Nanobody design against an Imm33-like domain-containing protein

The target was a bacterial Imm33-like domain-containing protein, possibly one domain of a longer chain.

Target sequence: MTQPVLLGASRSIIDGSAEWPIHGLRHRAEGQTSGWYVWSGELSDADDFFQPWHHEHFLEQWPELAHLLDLPPGSRFLVAPGHEDHWEDPALLDV

Starting nanobody (VHH): QVQLVESGGGLVQPRGSLRLSCAASGFTVGDYSMSWYRQAPGKEREMVSTIFRKGDYTNYSDSVKGRFTISRDNAKNTVYLHMNSLKPEDTAVYYCNADETPKIPWGQGTQVTVSS

Folding the sequences together gives this model.
Amino acid sequence: MTQPVLLGASRSIIDGSAEWPIHGLRHRAEGQTSGWYVWSGELSDADDFFQPWHHEHFLEQWPELAHLLDLPPGSRFLVAPGHEDHWEDPALLDV
Amino acid sequence: QVQLVESGGGLVQPRGSLRLSCAASGFTVGDYSMSWYRQAPGKEREMVSTIFRKGDYTNYSDSVKGRFTISRDNAKNTVYLHMNSLKPEDTAVYYCNADETPKIPWGQGTQVTVSS
Repeated sequence: MTQPVLLGASRSIIDGSAEWPIHGLRHRAEGQTSGWYVWSGELSDADDFFQPWHHEHFLEQWPELAHLLDLPPGSRFLVAPGHEDHWEDPALLDV
Repeated sequence: QVQLVESGGGLVQPRGSLRLSCAASGFTVGDYSMSWYRQAPGKEREMVSTIFRKGDYTNYSDSVKGRFTISRDNAKNTVYLHMNSLKPEDTAVYYCNADETPKIPWGQGTQVTVSS
């Protein structure tokens, strides 16, 4: 059986209260993690800002973002209804 | 030196208007998505509006949608928040910052007070 894949998500992403726009960034994959971190609102460097969350649950809650999870490590995105921007940030690969 | 300076706040009557300014130095506002945040006493800071890094899209929280307008002047390295139809619940200290990095220090903010 395949183990679930995890990403980091802020609490508002997980509980469905997030307001647009939604940010994402991708580090290198490690263990069970894809390297994705997804958030809305003020970005924080607090240790508990991102919580682990299954890709499957993210896709169920945020189906409009599913195609973005195919972007390679080193990618960033910023999305709102009807508008999407994504780009490469090689510095993400040095973490 | 990297710095953000918010200004333009004040005391205003309900349904009034204000324009806030966020002047940046030491970095270029056009390189980032820039947002206005606000913090009322005893509450967490909340995002109210964002202008995307390319300047081609703006976003608003539900509580301010239709009343506030964010804009940016790259030549002046300044972001604005035009506030109309102000309500007592808009009373807060308003801040700006970049959204992609936690490394830019917060400014002092600018107080907006909507009397009842």

The target site combined strand residues (H23, L25, W39, R76, L78, A80, H83, D85, H86, W87) with loop residues (W20, P21 and G41 through D45). Numbering is sequential along each chain, with no antibody scheme applied. All structures and binding effects here came from computation, and none was measured.

At the start, the binder's CDR2 lay against target P21, L78, A80, H83, D85 and W87, and its CDR3 against H23, L43 and W87. The framework met target G41 and E42. Each variant was built on the incumbent, the best design up to that point, and compared with it.

For F52Y, E100D and P102L together, the predicted binding verdict was much worse. In the starting binder, CDR2 residue F52 had rested on target P21, L78 and H83, while in CDR3, E100 had met target H23 and W87, and P102 had met L43. The variant had no reliable pose, and no single edit could be blamed.

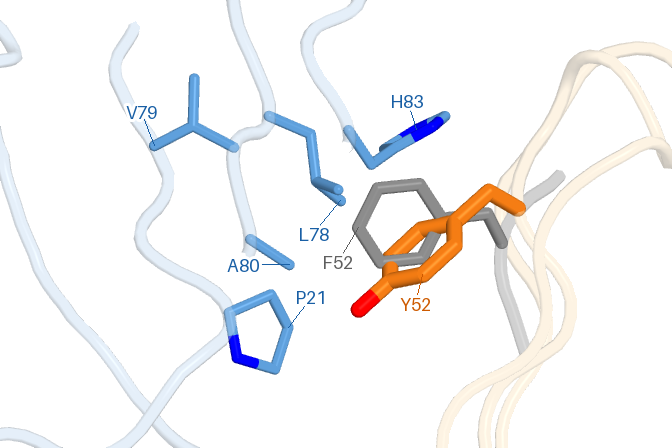
F52Y near target P21, L78 and H83, with the old side chain gray, the new one orange and target residues blue. These views use one predicted model apiece and draw its polar contacts as dashes; the discussion ignores those that don't recur across predictions.

The edit F52N tightened the predicted hold on the target. The small amide gave up the ring's packing and hydrogen-bonded to target H83. Binder Y57 gained contact with target P21 and L78, although binder K54 lost its salt bridge to D85. Removing the ring may have let the tyrosine settle onto that nonpolar patch. This variant became the incumbent.

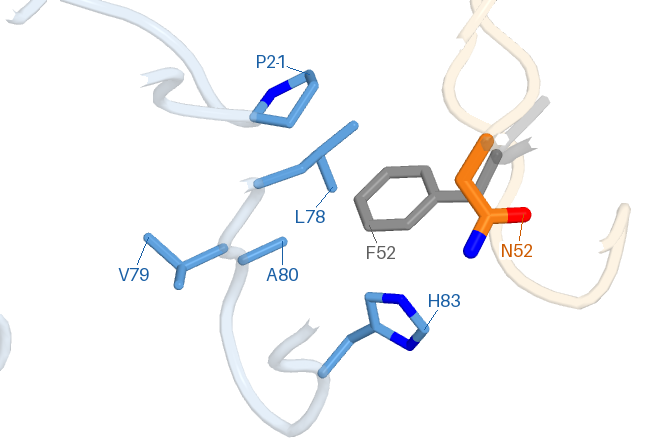
F52N beside target P21, L78, A80 and H83.

The binder was changed by R53M, D99T and E100D, and a severe impairment of binding was predicted. Binder R53 had paired with target D85 and lain against W87. The backbones of binder D99 and E100 had hydrogen-bonded to target W39 and R76, respectively. No dependable pose emerged to separate the effects of the edits.

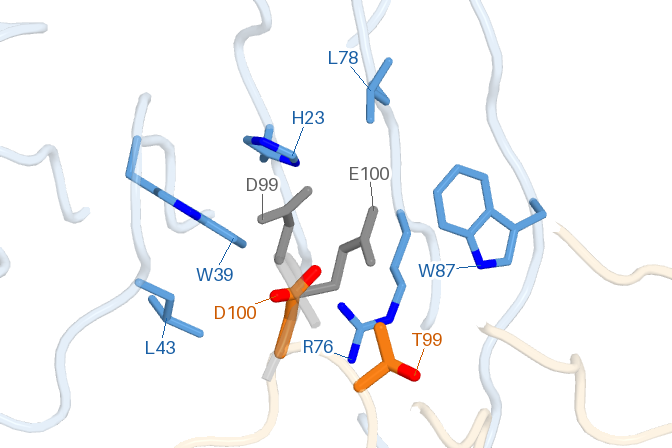
D99T and E100D near target H23, W39, R76 and W87.

Following R53I alone, the modelled complex was far less stable. Arginine had offered a positive charge to target D85 and a long stem to the ring of W87. Short, branched isoleucine could not form that salt bridge, a plausible cause, although the variant's placement was too uncertain to confirm it.

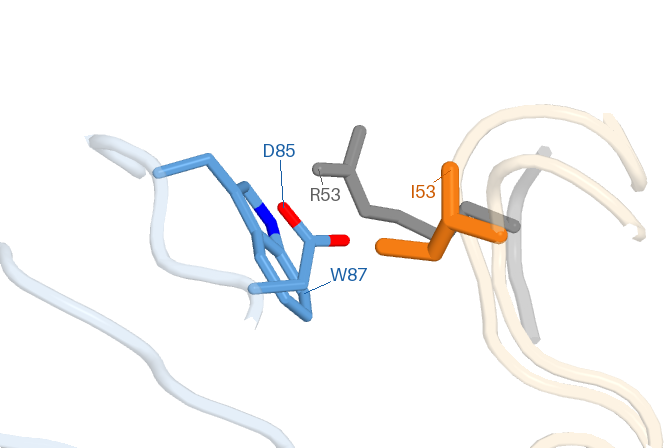
R53I, laid onto the earlier design's pose, beside target D85 and W87.

With R53I, E100P and T101Q, predicted binding worsened sharply, and no clear pose was found. Besides removing the arginine, these edits replaced binder E100, which had met target R76 and W87, and T101, which had only grazed L43. R53I had been damaging alone, so little could be learned about its companions.

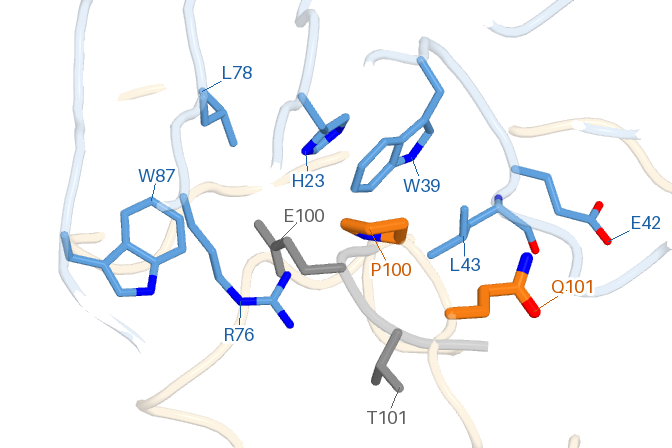
E100P and T101Q, laid onto the earlier design's pose, near target L43, R76 and W87.

The change D99E left the computed hold much looser. Glutamate still rested on target H23, but the binder's backbone hydrogen bond to target W39 disappeared. The charge was the same, which suggested that the extra methylene fitted poorly and displaced this part of CDR3.

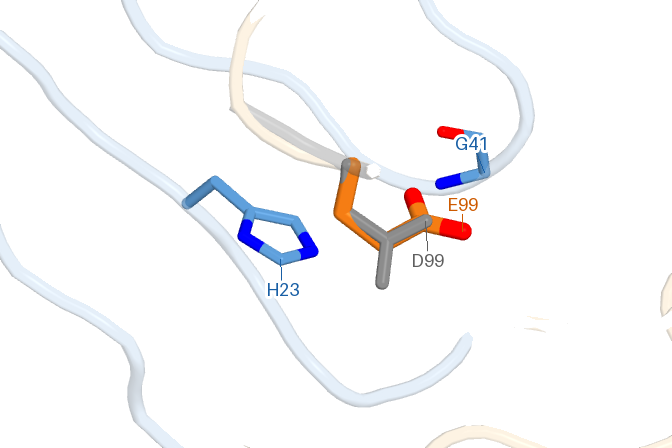
D99E beside target H23 and G41.

Changing the binder by D56H brought a large predicted impairment. The CDR2 aspartate had only brushed target H83 in the incumbent, yet the histidine variant could not be placed with confidence. So light a contact did not explain the size of the loss.

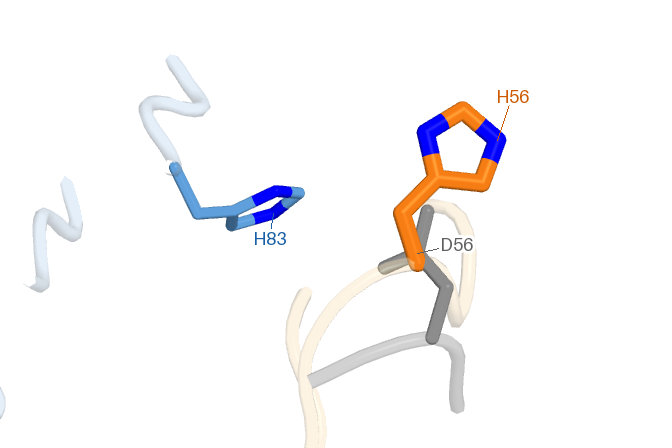
D56H beside target H83.

Following N52M, R53Y and Y57M, the complex was expected to be far less stable. These CDR2 edits removed the amide bonded to target H83, the charge paired with D85 and the ring covering P21, L78, A80 and H83. Any of them could have mattered, and no trustworthy pose was obtained.

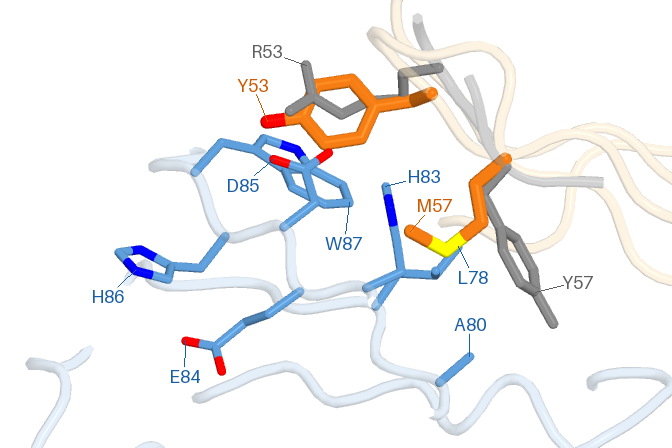
R53Y and Y57M, laid onto the earlier design's pose, near target L78, A80, H83, D85 and W87.

The predicted verdict on D31W, D99I and E100V was again much worse. Binder D31, in CDR1, had been at the fringe of target W87, while D99 and E100 had sat by H23, W39, R76 and W87. Replacing these acids with hydrophobic residues gave no settled pose, and their separate effects remained unknown.

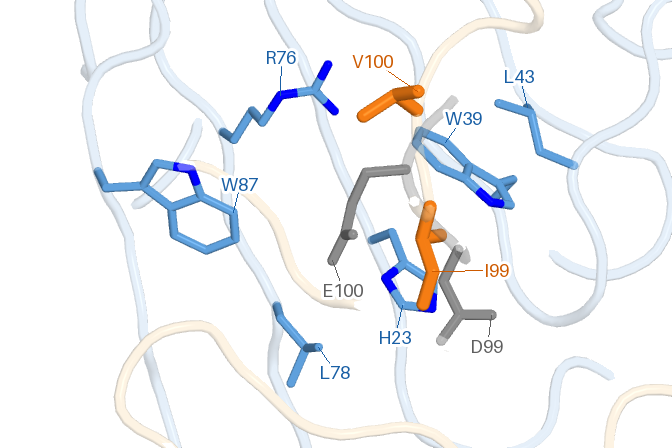
D99I and E100V near target H23, W39, R76 and W87.

The edit D99Y greatly loosened the modelled hold. A large aromatic ring replaced the short side chain beside target H23, where the binder's backbone had approached W39. Together with D99E, this suggested limited room at position 99, though there was no reliable pose in which to check for crowding.

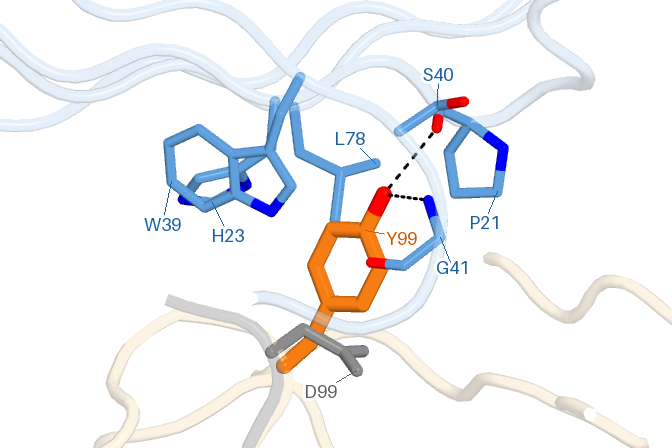
D99Y near target P21, H23, W39 and G41.

The binder was changed by T101I, and predicted binding was heavily impaired. Threonine had scarcely reached target L43, whereas isoleucine packed against target L25, Y37, L43 and F50. Its neighbours rearranged, however. Binder E100 traded its backbone bond to target R76 for a salt bridge, left W87 and approached the like-charged D89. Binder D99 gained a backbone bond to R76, and P102 left L43. The new hydrophobic packing apparently came at the expense of the rest of CDR3.

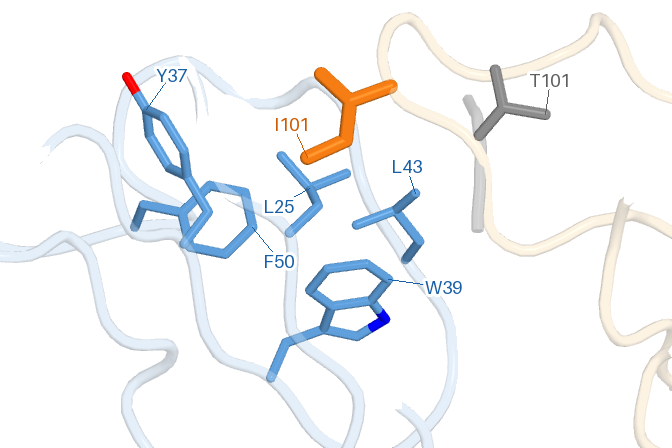
T101I among target L25, Y37, L43 and F50.

Following P102V, the computed complex was more stable. Proline had rested on target L43 and D45, and valine kept both while adding S44. A compact branched side chain, perhaps helped by a freer backbone, seemed to follow this target loop more closely. The variant became the incumbent, carrying F52N and P102V.

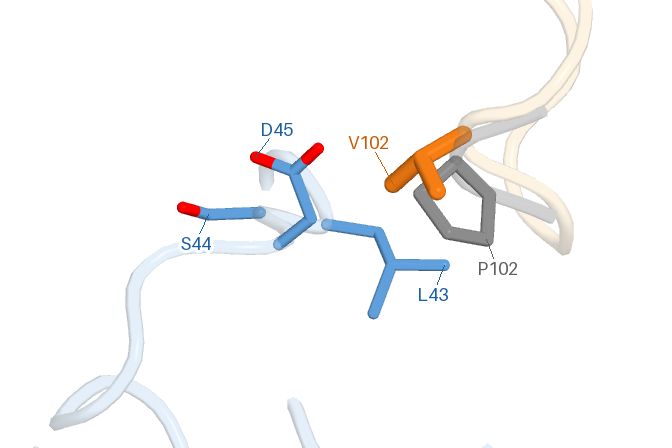
P102V against target L43, S44 and D45.

For K103R, predicted binding held about steady. Neither side chain made lasting contact with the target, and the edit preserved the positive charge at this CDR3 position. The incumbent kept its lysine.

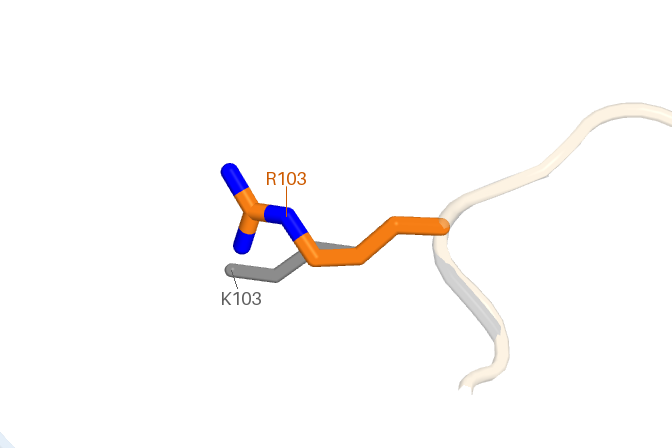
K103R, with no target residue close enough to be drawn.

The change V102L loosened the predicted hold. Leucine touched target L43, S44 and D45 just as valine had, so the contacts did not account for the difference. The longer side chain may simply have fitted the loop less well.

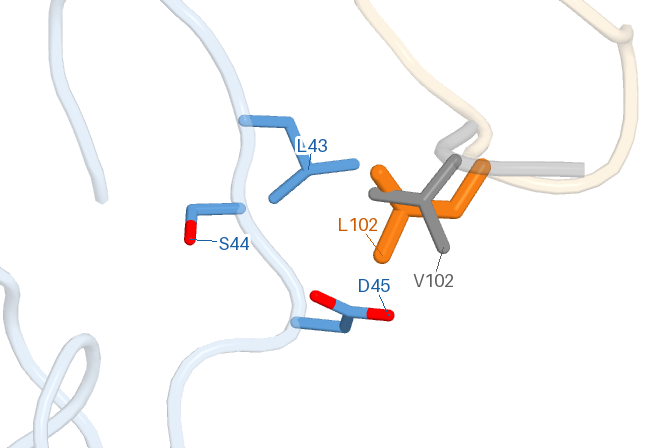
V102L against target L43, S44 and D45.

With the binder changed by V102R, binding was also expected to suffer. Arginine retained the contacts with target L43, S44 and D45 and added a hydrogen bond to the L43 backbone, but formed no salt bridge with D45. Like leucine, it was longer than valine, consistent with a preference for a compact residue here.

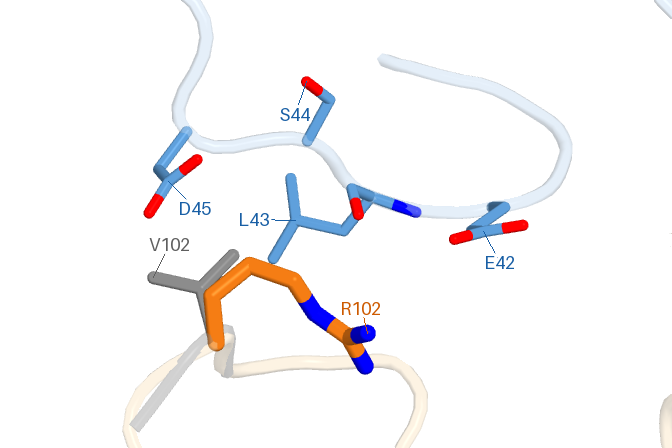
V102R beside target E42, L43, S44 and D45.

Following S33P, D99P and E100D, the modelled complex was more stable. In CDR1, S33 had only skimmed target H23 and L78, whereas P33 packed against L78 and W87. Binder P99 stayed on target H23 and made backbone hydrogen bonds to W39 and L43. Binder D100 kept the backbone bond to target R76 and added a salt bridge to it, along with packing on W39. Framework M47 also gained contact with target E42.

The prolines may have held their loops in a suitable shape, but no edit could be credited alone. E100D had also appeared in two poorly ranked combinations, a reminder that a group's outcome need not describe each member. All three edits passed into the new incumbent.

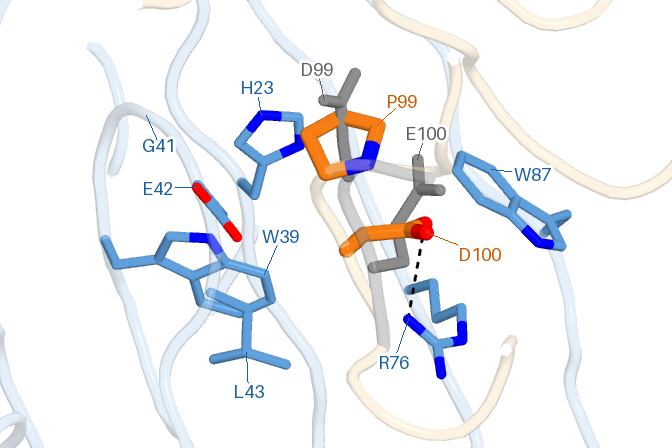
D99P and E100D among target H23, W39, L43, R76 and W87.

The predicted verdict on R53L was weaker binding. Leucine preserved the packing on target W87 but lost the salt bridge to D85. Binder N52 left target L78 and hydrogen-bonded to D85, while binder D56 came close to that same negative charge. As with R53I, a nonpolar side chain seemed unable to replace the arginine's charge.

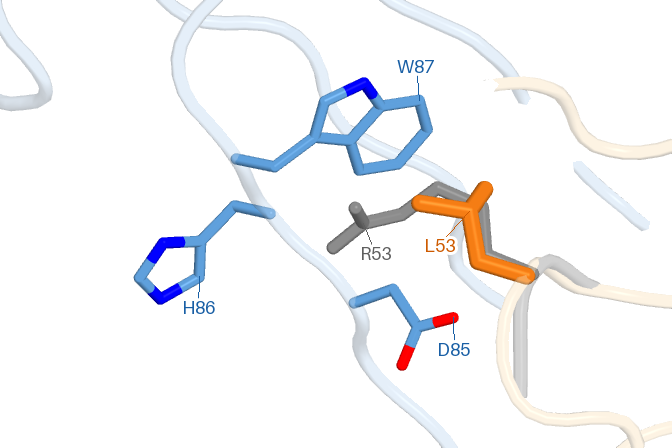
R53L beside target D85, H86 and W87.

The edit Y57Q made the computed hold far looser. Glutamine still reached target A80 and H83 but no longer covered P21. Binder T50 picked up contact with P21, and binder N52 lost L78. The broad tyrosine ring probably spanned this patch in a way that a flexible amide could not.

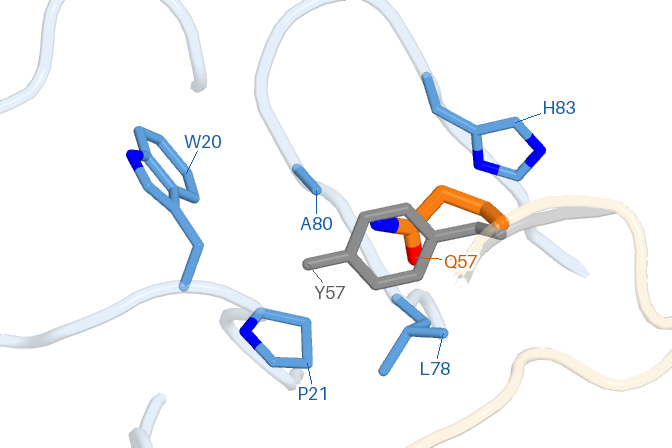
Y57Q near target P21, L78, A80 and H83.

The binder was changed by P33L, and a large predicted impairment followed. Leucine met target L78 and W87 as proline had, and the losses appeared elsewhere. Binder M47 left target E42, N52 left L78, and P99 lost its backbone bond to W39. The extra bulk, or the loss of proline's rigidity, may have shifted the binder across the site.

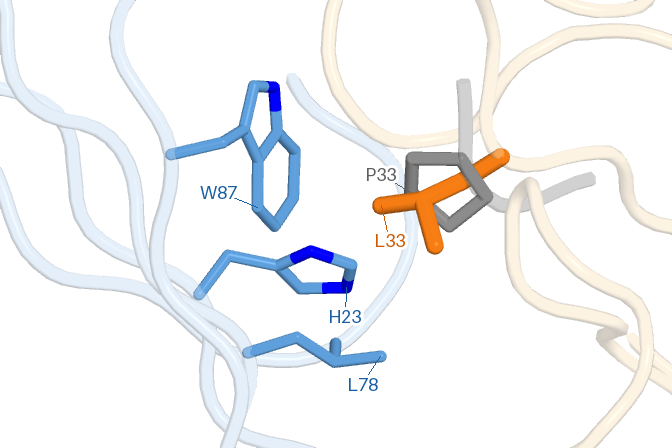
P33L near target H23, L78 and W87.

The best design overall carried S33P, F52N, D99P, E100D and P102V. It was predicted to bind far better than the starting nanobody, and its interface was modelled with confidence.

Final sequence: QVQLVESGGGLVQPRGSLRLSCAASGFTVGDYPMSWYRQAPGKEREMVSTINRKGDYTNYSDSVKGRFTISRDNAKNTVYLHMNSLKPEDTAVYYCNAPDTVKIPWGQGTQVTVSS

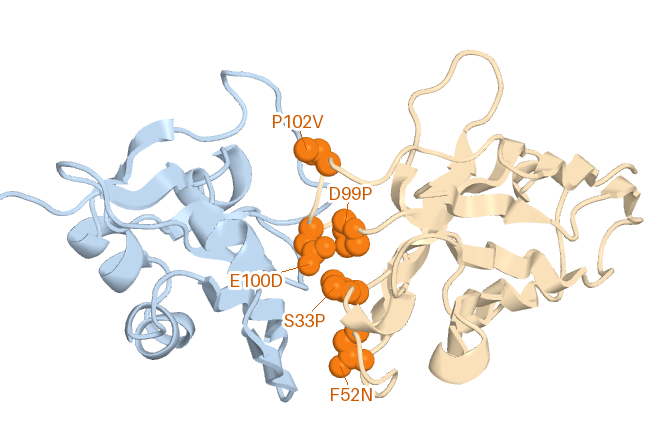
The final complex, with the target pale blue, the binder pale orange and the side chains that differ from the start as orange spheres.

For this target, the predictions favored a CDR2 with arginine at 53 to pair with target D85 and lie on W87, and tyrosine at 57 to cover P21, A80 and H83. At 52, a small amide did better than phenylalanine and ended up against target L78. In CDR1, proline at 33 suited target L78 and W87 better than leucine did.

In CDR3, the predictions favored compact side chains: valine at 102 against target L43 through D45 and, as part of a combined change, proline at 99 by H23 with aspartate at 100 paired with R76. Backbone hydrogen bonds from positions 99 and 100 reached target W39, L43 and R76. The binder's framework residues Y37, R45, M47 and W106 gathered around target E42, with R45 supplying a salt bridge, but none was varied.

The models argued against nonpolar replacements at binder position 53, glutamine at 57, longer side chains at 33, 99 and 102, histidine at 56 and isoleucine at 101. Added contacts alone did not ensure better predicted binding, particularly when neighbouring residues lost theirs.